# Substitutions at a DUF3000 Interface: Guess First, Then Read

The target is a DUF3000 domain-containing protein from Micrococcales; the sequence shown may be one domain of it.

Target sequence: MLLYDPMEPEPWGGRFRIVCFAQAPLETDIGLDPFLADVAWSWLVDALDARGANYVAASGTATKILSTGFGELARQGDGAQIELRASWTPLDAGIAAHVEGWSELLCMLAGLPPRSEGVTALPRRRSDRG

Starting minibinder sequence: QYYYKLKEAVEIKRSDGGDSITIKYKVYEYRDDDGDERLVVVLEKVTVRKKGKEYNLNVKMIIYYYN

Predicted starting complex, target first:
């Protein structure tokens, strides 16, 4: 298992793989959107690209899970969720962009997109006013 | 021998009105079977507050080194 190898002088991480998984509950009628899986994948790719993450071989699945409860379970609030499994190969040691990109996807899955744009405005890490 | 050593803990938060998301991840140092020192980045839990409710997302992020 693991990760970025700081002891190897390989070209910037060599043969690293980032593997991500998220499950998020879906609001009301969002779970009925037939394009939700494609949209979620696009959010991830766009978030990574917007932050200049260098990577290849992105792959994964986006799974929409619809659950119907009966009897007592009808009120558990487990009606819809999305599961995103994603992996990609970073091409350099710039891990921050990848974590920030994944974090932006998580924000979007939680229904907190960048309302004013500037989704990379998790300002603590990229706060150079350039 | 191997052990995990916490190297860094990071919190990222985004808020909008009364809603928020908090993302916590940790970076661990670990020595593998070949004796190589490696870093493990793990997103532990993501907490969402929305419409007066709080819940956690089930999330993971792991960075592998192949060899």
């Amino acid at each position: 298992m693991l990760l970025y190898d700081p002891m190897e002088p390989e070209p910037w991480g060599g043969r690293f793989r980032i593997v991500c998984f998220a499950q998020a509950p879906l609001e009301t009628d969002i779970g009925l959107d037939p394009f939700l899986a494609d949209v979620a994948w696009s959010w991830l790719v766009d978030a990574l690209d917007a932050r200049g993450a260098n990577y290849v071989a992105a792959s994964g699945t986006a799974t929409k899970i619809l659950s119907t409860g009966f009897g007592e379970l009808a009120r558990q609030g487990d009606g819809a969720q999305i599961e995103l499994r994603a992996s990609w190969t970073p091409l350099d040691a710039g891990i921050a962009a990848h974590v920030e990109g994944w974090s932006e996807l998580l924000c979007m899955l939680a229904g907190l997109p960048p309302r004013s744009e500037g989704v990379t405005a998790l300002p603590r890490r990229r706060s150079d006013r350039g | 021998q191997y052990y995990y050593k916490l190297k860094e803990a990071v919190e990222i938060k985004r808020s909008d009105g009364g809603d928020s998301i908090t993302i916590k991840y940790k970076v661990y140092e670990y020595r593998d079977d070949d004796g190589d020192e490696r870093l493990v980045v793990v997103l532990e839990k993501v907490t969402v507050r929305k419409k007066g409710k709080e819940y956690n997302l089930n999330v993971k992020m792991i960075i592998y080194y192949y060899n």

All structures and outcomes here are computed, not measured: each substitution's effect is inferred from how a structure prediction model rates the interface, and whether any design really binds is unknown.

## R38->L with Y66->K

What happens to binding if the template, for now the starting design, takes on R38->L and Y66->K together?

Prediction: Nothing much; it is roughly unchanged, and the template stays as it is. Binder R38, on strand 3, only grazes the target's P6, while L38 rests against the target's F16. In the C-terminal loop, Y66 pairs backbone to backbone with the target's R15 and covers R15, F16 and R17; K66 keeps only F16. A greasy contact gained at 38 may offset those lost at 66, but this double mutant cannot separate the two.

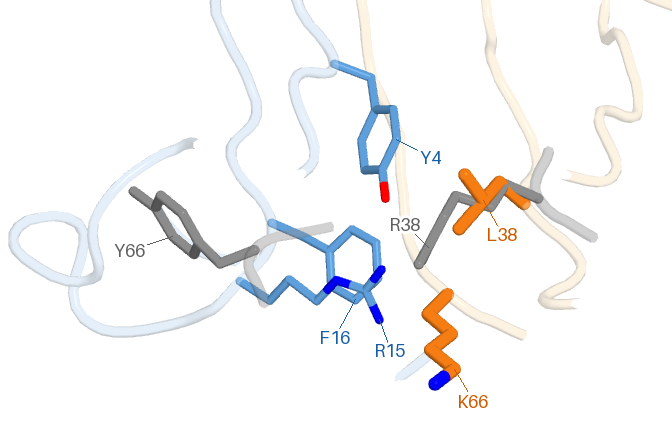
R38->L and Y66->K near target residues Y4, R15 and F16, with the old binder laid onto the new pose; old side chains are gray, new ones orange and target residues blue. The close-ups each come from a single predicted structure, whose polar contacts are dashed; the text follows the consensus of the predictions, so the two can differ.

## R14->I

Up, down, or flat: binding after R14->I?

Prediction: Down. The template keeps its arginine. On strand 1, R14 forms a salt bridge with the target's E104, hydrogen-bonds through its side chain to the backbone of L112, and lies against C107 and L112, despite having the target's R51 nearby. I14 retains only C107. The likely reason is that isoleucine has neither the charge nor the hydrogen-bonding groups to replace what arginine does here.

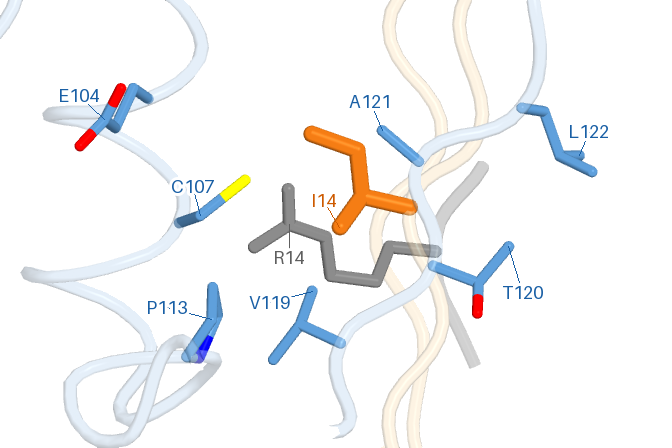
R14->I, with target residues E104, C107, P113, V119, T120, A121 and L122.

## N67->Q

In a hypothetical where the template acquires N67->Q, which direction would binding move?

Prediction: Probably nowhere; it stays flat, and the template is unchanged. Residue 67 is the binder's last, and neither the asparagine nor the glutamine holds a lasting contact with the target. The modelled pose shifts a little and binder Y64 loses its contact with the target's V19. Swapping one neutral, polar side chain for a slightly longer one probably matters little where the target is out of reach.

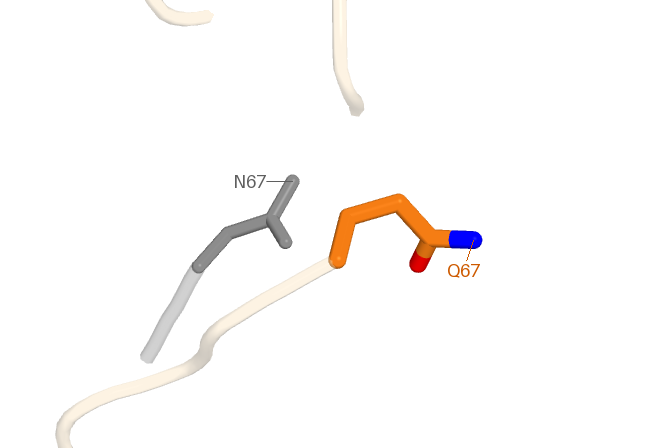
N67->Q, with the old binder laid onto the new pose and no target residue close enough to be drawn.

## Y66->F

Does Y66->F improve complementarity at the interface with the target?

Prediction: No, binding is unchanged, and so is the template. F66 keeps the backbone pairing with the target's R15 and still covers F16 and R17, though it gives up its side-chain contact with R15. Nearby, binder I63 loses I95 and Y64 loses R17. Phenylalanine is tyrosine without the hydroxyl, so the inference is that the aromatic ring serves about as well without it.

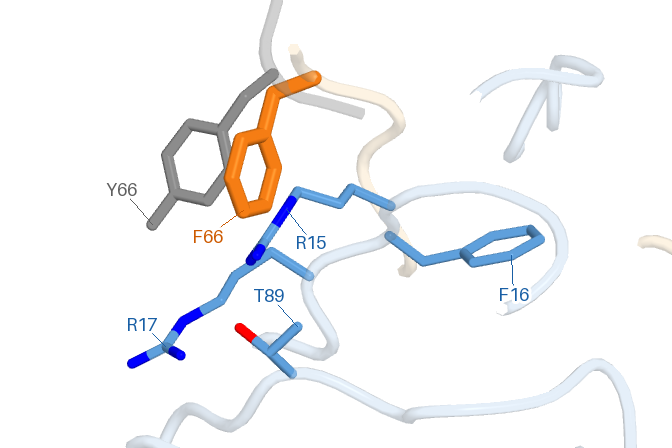
Y66->F, with target residues R15, F16, R17 and T89.

## R14->Y with K50->N

What happens to binding if we go with R14->Y and K50->N?

Prediction: It gets weaker, and the template stands. Y14 keeps C107 but loses the salt bridge with the target's E104, the hydrogen bond to L112's backbone and the packing on L112. K50, on strand 3, has a salt bridge with the target's E27 and a side-chain hydrogen bond to A110's backbone; N50 only grazes A110. Binder Y25 gains hydrogen bonds to S103 and to V99's backbone, yet these do not appear to compensate. Both substitutions remove a positive charge that faces a target acid, so the blame cannot be divided here.

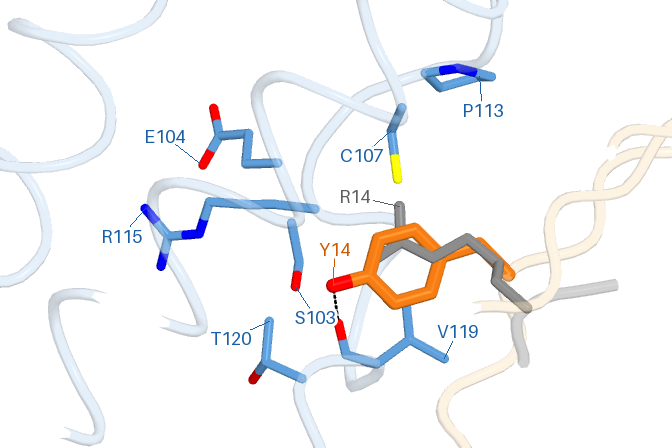
R14->Y from the double mutant, with target residues S103, E104, C107, P113, R115, V119 and T120.

## I12->K

Up, down, or flat: binding after I12->K?

Prediction: Up. The substitution is carried forward into the template. I12, on strand 1, makes only slight contact with the target's S103. K12 reaches the target's E100, packing on it and forming a salt bridge. Binder Y66 also picks up the target's W12 and G14 as the pose shifts. A positive charge opposite a glutamate is the plainest explanation for the gain.

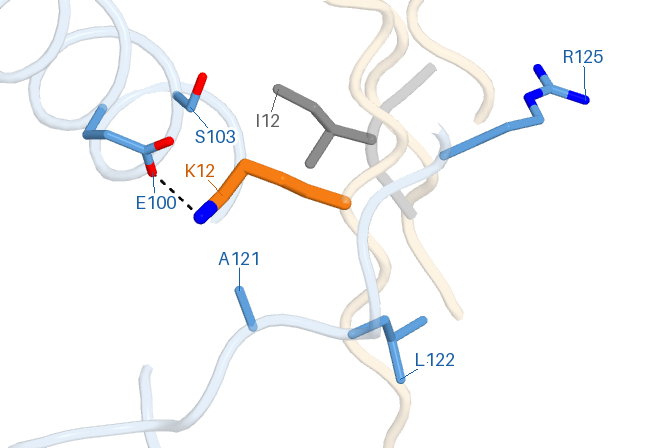
I12->K, with target residues E100, S103, A121, L122 and R125.

## E8->D with I21->L

In a hypothetical where the template acquires E8->D and I21->L, which direction would binding move?

Prediction: Sharply downward, so neither substitution is kept. Position 8, on strand 1, has no steady target contact with either acid. On strand 2, I21 packs on the target's L106, C107, A110 and L112, whereas L21 keeps only L106 and C107. Elsewhere, R14 loses its hydrogen bond to L112's backbone and I23 loses L106. Leucine is as greasy as isoleucine but branches differently, so a poorer fit at 21 is a reasonable suspicion, though the pair was never split.

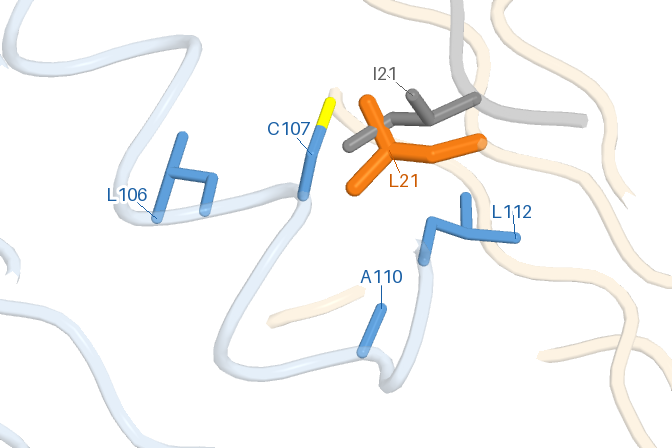
I21->L from the double mutant, with target residues L106, C107, A110 and L112.

## R14->E

Does R14->E improve complementarity at the interface with the target?

Prediction: No, binding worsens by a large margin, and the template keeps R14. In the current template, R14 bridges to the target's E104, hydrogen-bonds to L112's backbone and packs on C107, L112, P113 and P114. E14 holds on to C107 alone. The substitution reverses the charge, so the probable cause is that attraction to E104 gives way to repulsion.

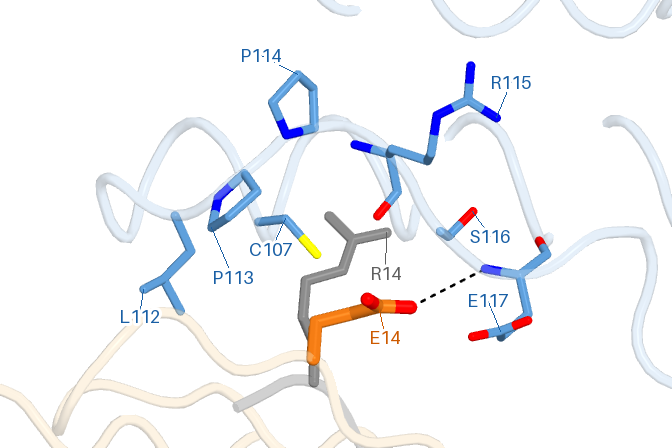
R14->E, with target residues C107, L112, P113, P114, R115, S116 and E117.

## D19->N

What happens to binding if we go with D19->N?

Prediction: It gets weaker, and the template is left alone. D19 sits on strand 2 and just brushes the target's L112; N19 does the same. The visible losses are distant, where binder Y66 lets go of the target's W12 and G14. The substitution removes a negative charge at nearly constant size, but the contacts at position 19 do not explain the drop.

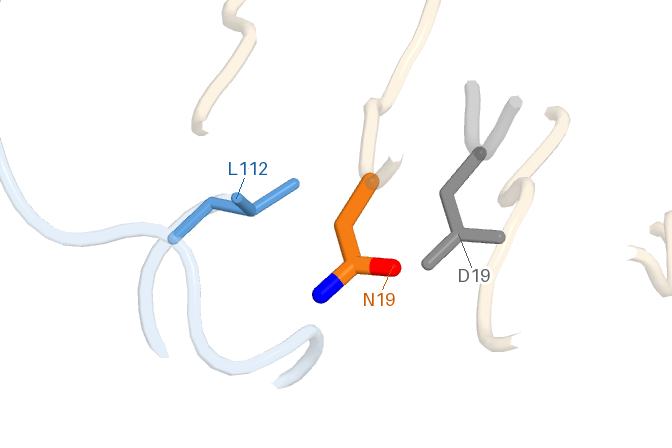
D19->N, with target residue L112.

## E8->V with V48->L

Up, down, or flat: binding after E8->V and V48->L?

Prediction: Flat. The template does not change. V8, like E8, has no steady contact. On strand 3, V48 packs on the target's A110, and the longer L48 adds P25. Binder L39 and Y65 gain the target's W12, while Y66 loses W12 and G14 and L57 loses A24. The gains and losses may roughly cancel, and the separate effects of the two substitutions remain unknown.

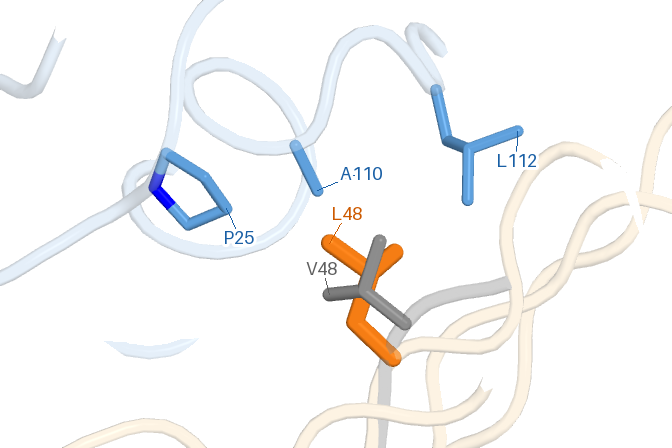
V48->L from the double mutant, with target residues P25, A110 and L112.

## Y55->I with I63->M

In a hypothetical where the template acquires Y55->I and I63->M, which direction would binding move?

Prediction: Downward, and by a lot; the template stays put. Y55, on strand 4, packs on the target's P25, which I55 merely grazes along with A110. On strand 5, M63 keeps I63's contact with I18 and adds I95. K50 gains contacts with G111, but R14 loses C107 and L112, including its hydrogen bond to L112's backbone. Losing the aromatic contact at 55 may contribute, though the pair leaves the cause unsettled.

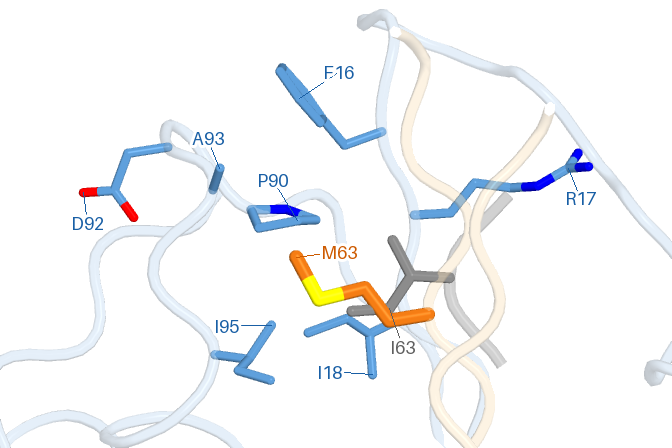
I63->M from the double mutant, with target residues F16, R17, I18, P90, D92, A93 and I95.

## E11->N

Does E11->N improve complementarity at the interface with the target?

Prediction: No, binding is unchanged, and the template carries on as before. Residue 11 is on strand 1 and has no steady target contact as glutamate or as asparagine. The one recorded loss is elsewhere, between binder Y66 and the target's G14. Giving up a negative charge probably costs little where no target partner is in reach.

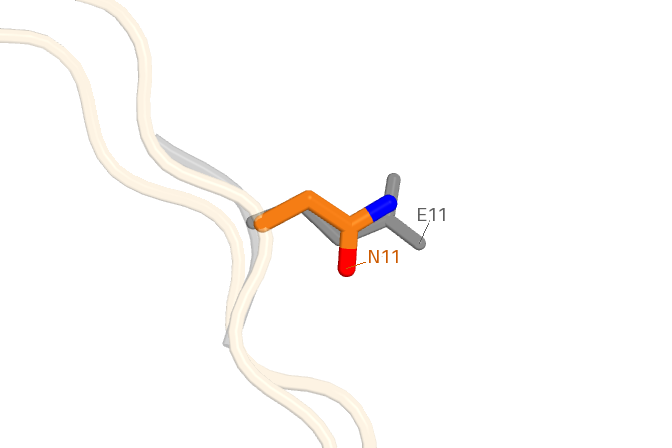
E11->N, with the old binder laid onto the new pose and no target residue close enough to be drawn.

## E37->L with I62->D

What happens to binding if we go with E37->L and I62->D?

Prediction: It improves, and both substitutions enter the template. On strand 3, E37 has no steady contact and L37 only skims the target's L2. On strand 5, residue 62 pairs backbone to backbone with the target's V19, and D62 preserves that pairing. Binder I63 trades I18 for F16, while Y66 loses W12 and G14. These contacts do not account for the gain, and neither substitution can claim it alone.

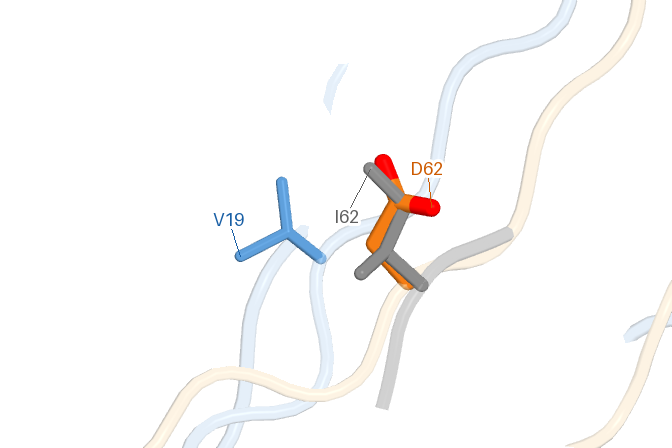
I62->D from the double mutant, with target residue V19.

## R14->Y alone

Up, down, or flat: binding after R14->Y, this time with K50 intact?

Prediction: Down. The template retains R14. Y14 touches the target's C107 and P114 but forfeits the E104 salt bridge, the hydrogen bond to L112's backbone, and the packing on L112 and P113. Binder Y25 also loses its hydrogen bond to E100. Tyrosine is large but uncharged, which probably explains why it cannot stand in for arginine. This mutant shows that R14->Y is unfavorable by itself; what K50->N added earlier remains open.

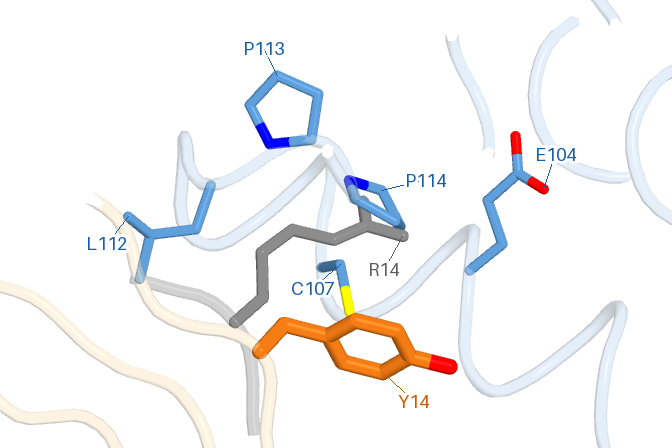
R14->Y, with target residues E104, C107, L112, P113 and P114.

## I63->L

In a hypothetical where the template acquires I63->L, which direction would binding move?

Prediction: Probably nowhere; it stays flat, with no change to the template. I63 packs on the target's F16 and I95; L63 keeps F16 and takes I18 in place of I95. The backbone of binder S15 also gains a hydrogen bond to the target's R115. One greasy side chain replaces another of equal size, which likely explains the even result.

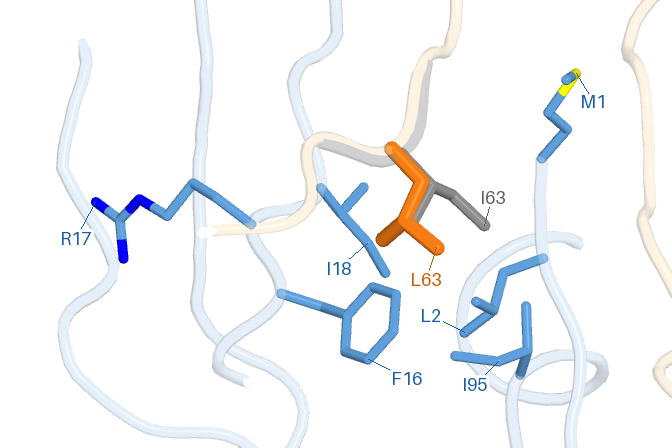
I63->L, with target residues M1, L2, F16, R17, I18 and I95.

## V27->I

Does V27->I improve complementarity at the interface with the target?

Prediction: Yes, binding improves, and I27 joins the template. V27, on strand 2, has no steady target contact. I27 packs on the target's I95, A96 and V99. Binder L39 gains A93, while I63 gives up I95. The extra carbon of isoleucine probably lets the side chain meet a greasy patch that valine falls short of.

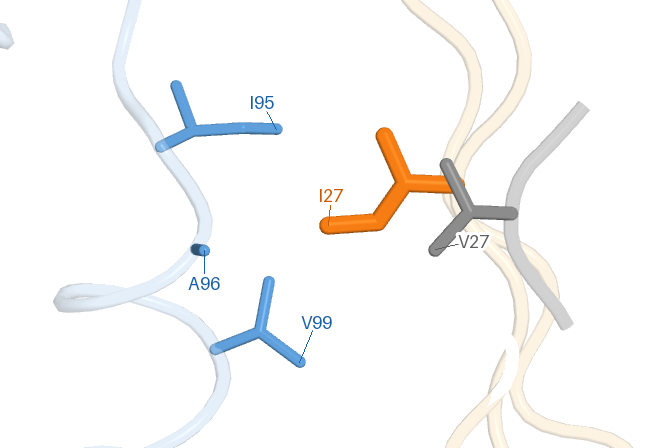
V27->I, with target residues I95, A96 and V99.

## D19->F

What happens to binding if we go with D19->F?

Prediction: It gets much weaker, and the template keeps D19. F19 packs on the target's G111, where D19 had only brushed L112. Meanwhile R14 loses its hydrogen bond to L112's backbone and its packing on L112 and P113. A bulky aromatic ring may be disturbing R14's contacts, which would cost more than the G111 contact returns.

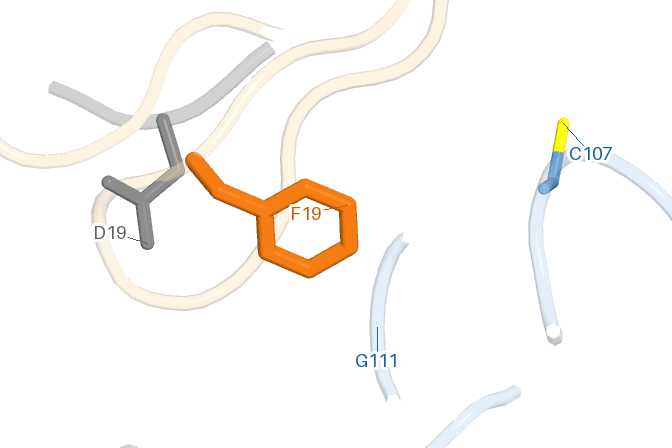
D19->F, with the old binder laid onto the new pose and target residues C107 and G111.

## L39->R

Up, down, or flat: binding after L39->R?

Prediction: Flat. The template stands. On strand 3, L39 packs on the target's W12, A93 and I95. R39 keeps I95 and makes a side-chain hydrogen bond to A93's backbone, but loses W12, as does binder L37. A new polar contact may be making up for the lost greasy ones.

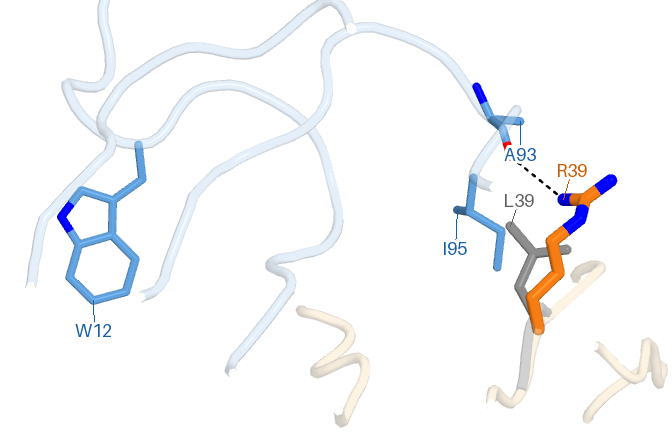
L39->R, with target residues W12, A93 and I95.

## The best design

The overall best is the V27->I mutant, which carries I12->K, E37->L, I62->D and V27->I. It is predicted to be far better than the starting design.

Final binder sequence: QYYYKLKEAVEKKRSDGGDSITIKYKIYEYRDDDGDLRLVVVLEKVTVRKKGKEYNLNVKMDIYYYN

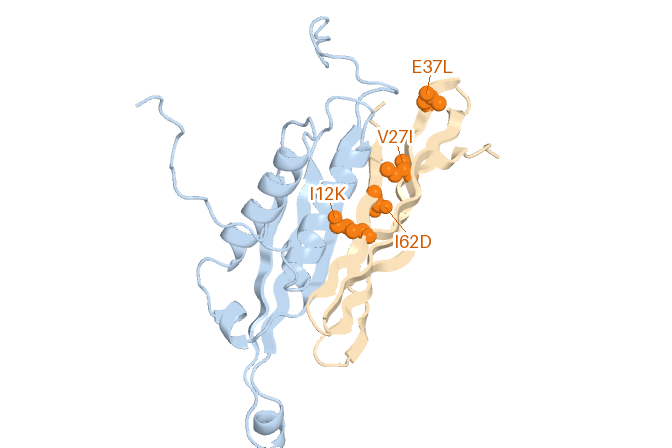
The whole final complex, with the target in pale blue, the binder in pale orange, and the side chains that differ from the start as orange spheres.

## What this target wants from a binder

The predictions favor positive charge on strand 1, facing the target's acids. Arginine at 14 is the clearest case: isoleucine, tyrosine and glutamate all lower predicted binding, and each loses the E104 salt bridge and the hydrogen bond to L112's backbone. Lysine at 12, opposite E100, is favored over isoleucine. K50 may help near E27 and A110, but it was changed only alongside R14.

Strand 2 calls for well-fitted greasy side chains. Isoleucine at 27 reaches I95, A96 and V99, and isoleucine at 21 looks worth keeping, although leucine there was tried only with E8->D. Aspartate at 19 is also favored over asparagine and phenylalanine, for reasons its own contacts leave unclear.

Strand 5 lines up with the target strand running from R17 to Q23 through backbone pairing, which survives aspartate at 62. That substitution and leucine at 37 are favored as a pair only. Position 63 accepts leucine as well as isoleucine, and Y55 is best kept until it is tested alone.

Positions 11, 39, 66 and 67 tolerate the single substitutions tried, so they offer freedom more than gain. What to avoid, on these predictions, is losing or reversing the charge at 14, or placing a bulky ring at 19.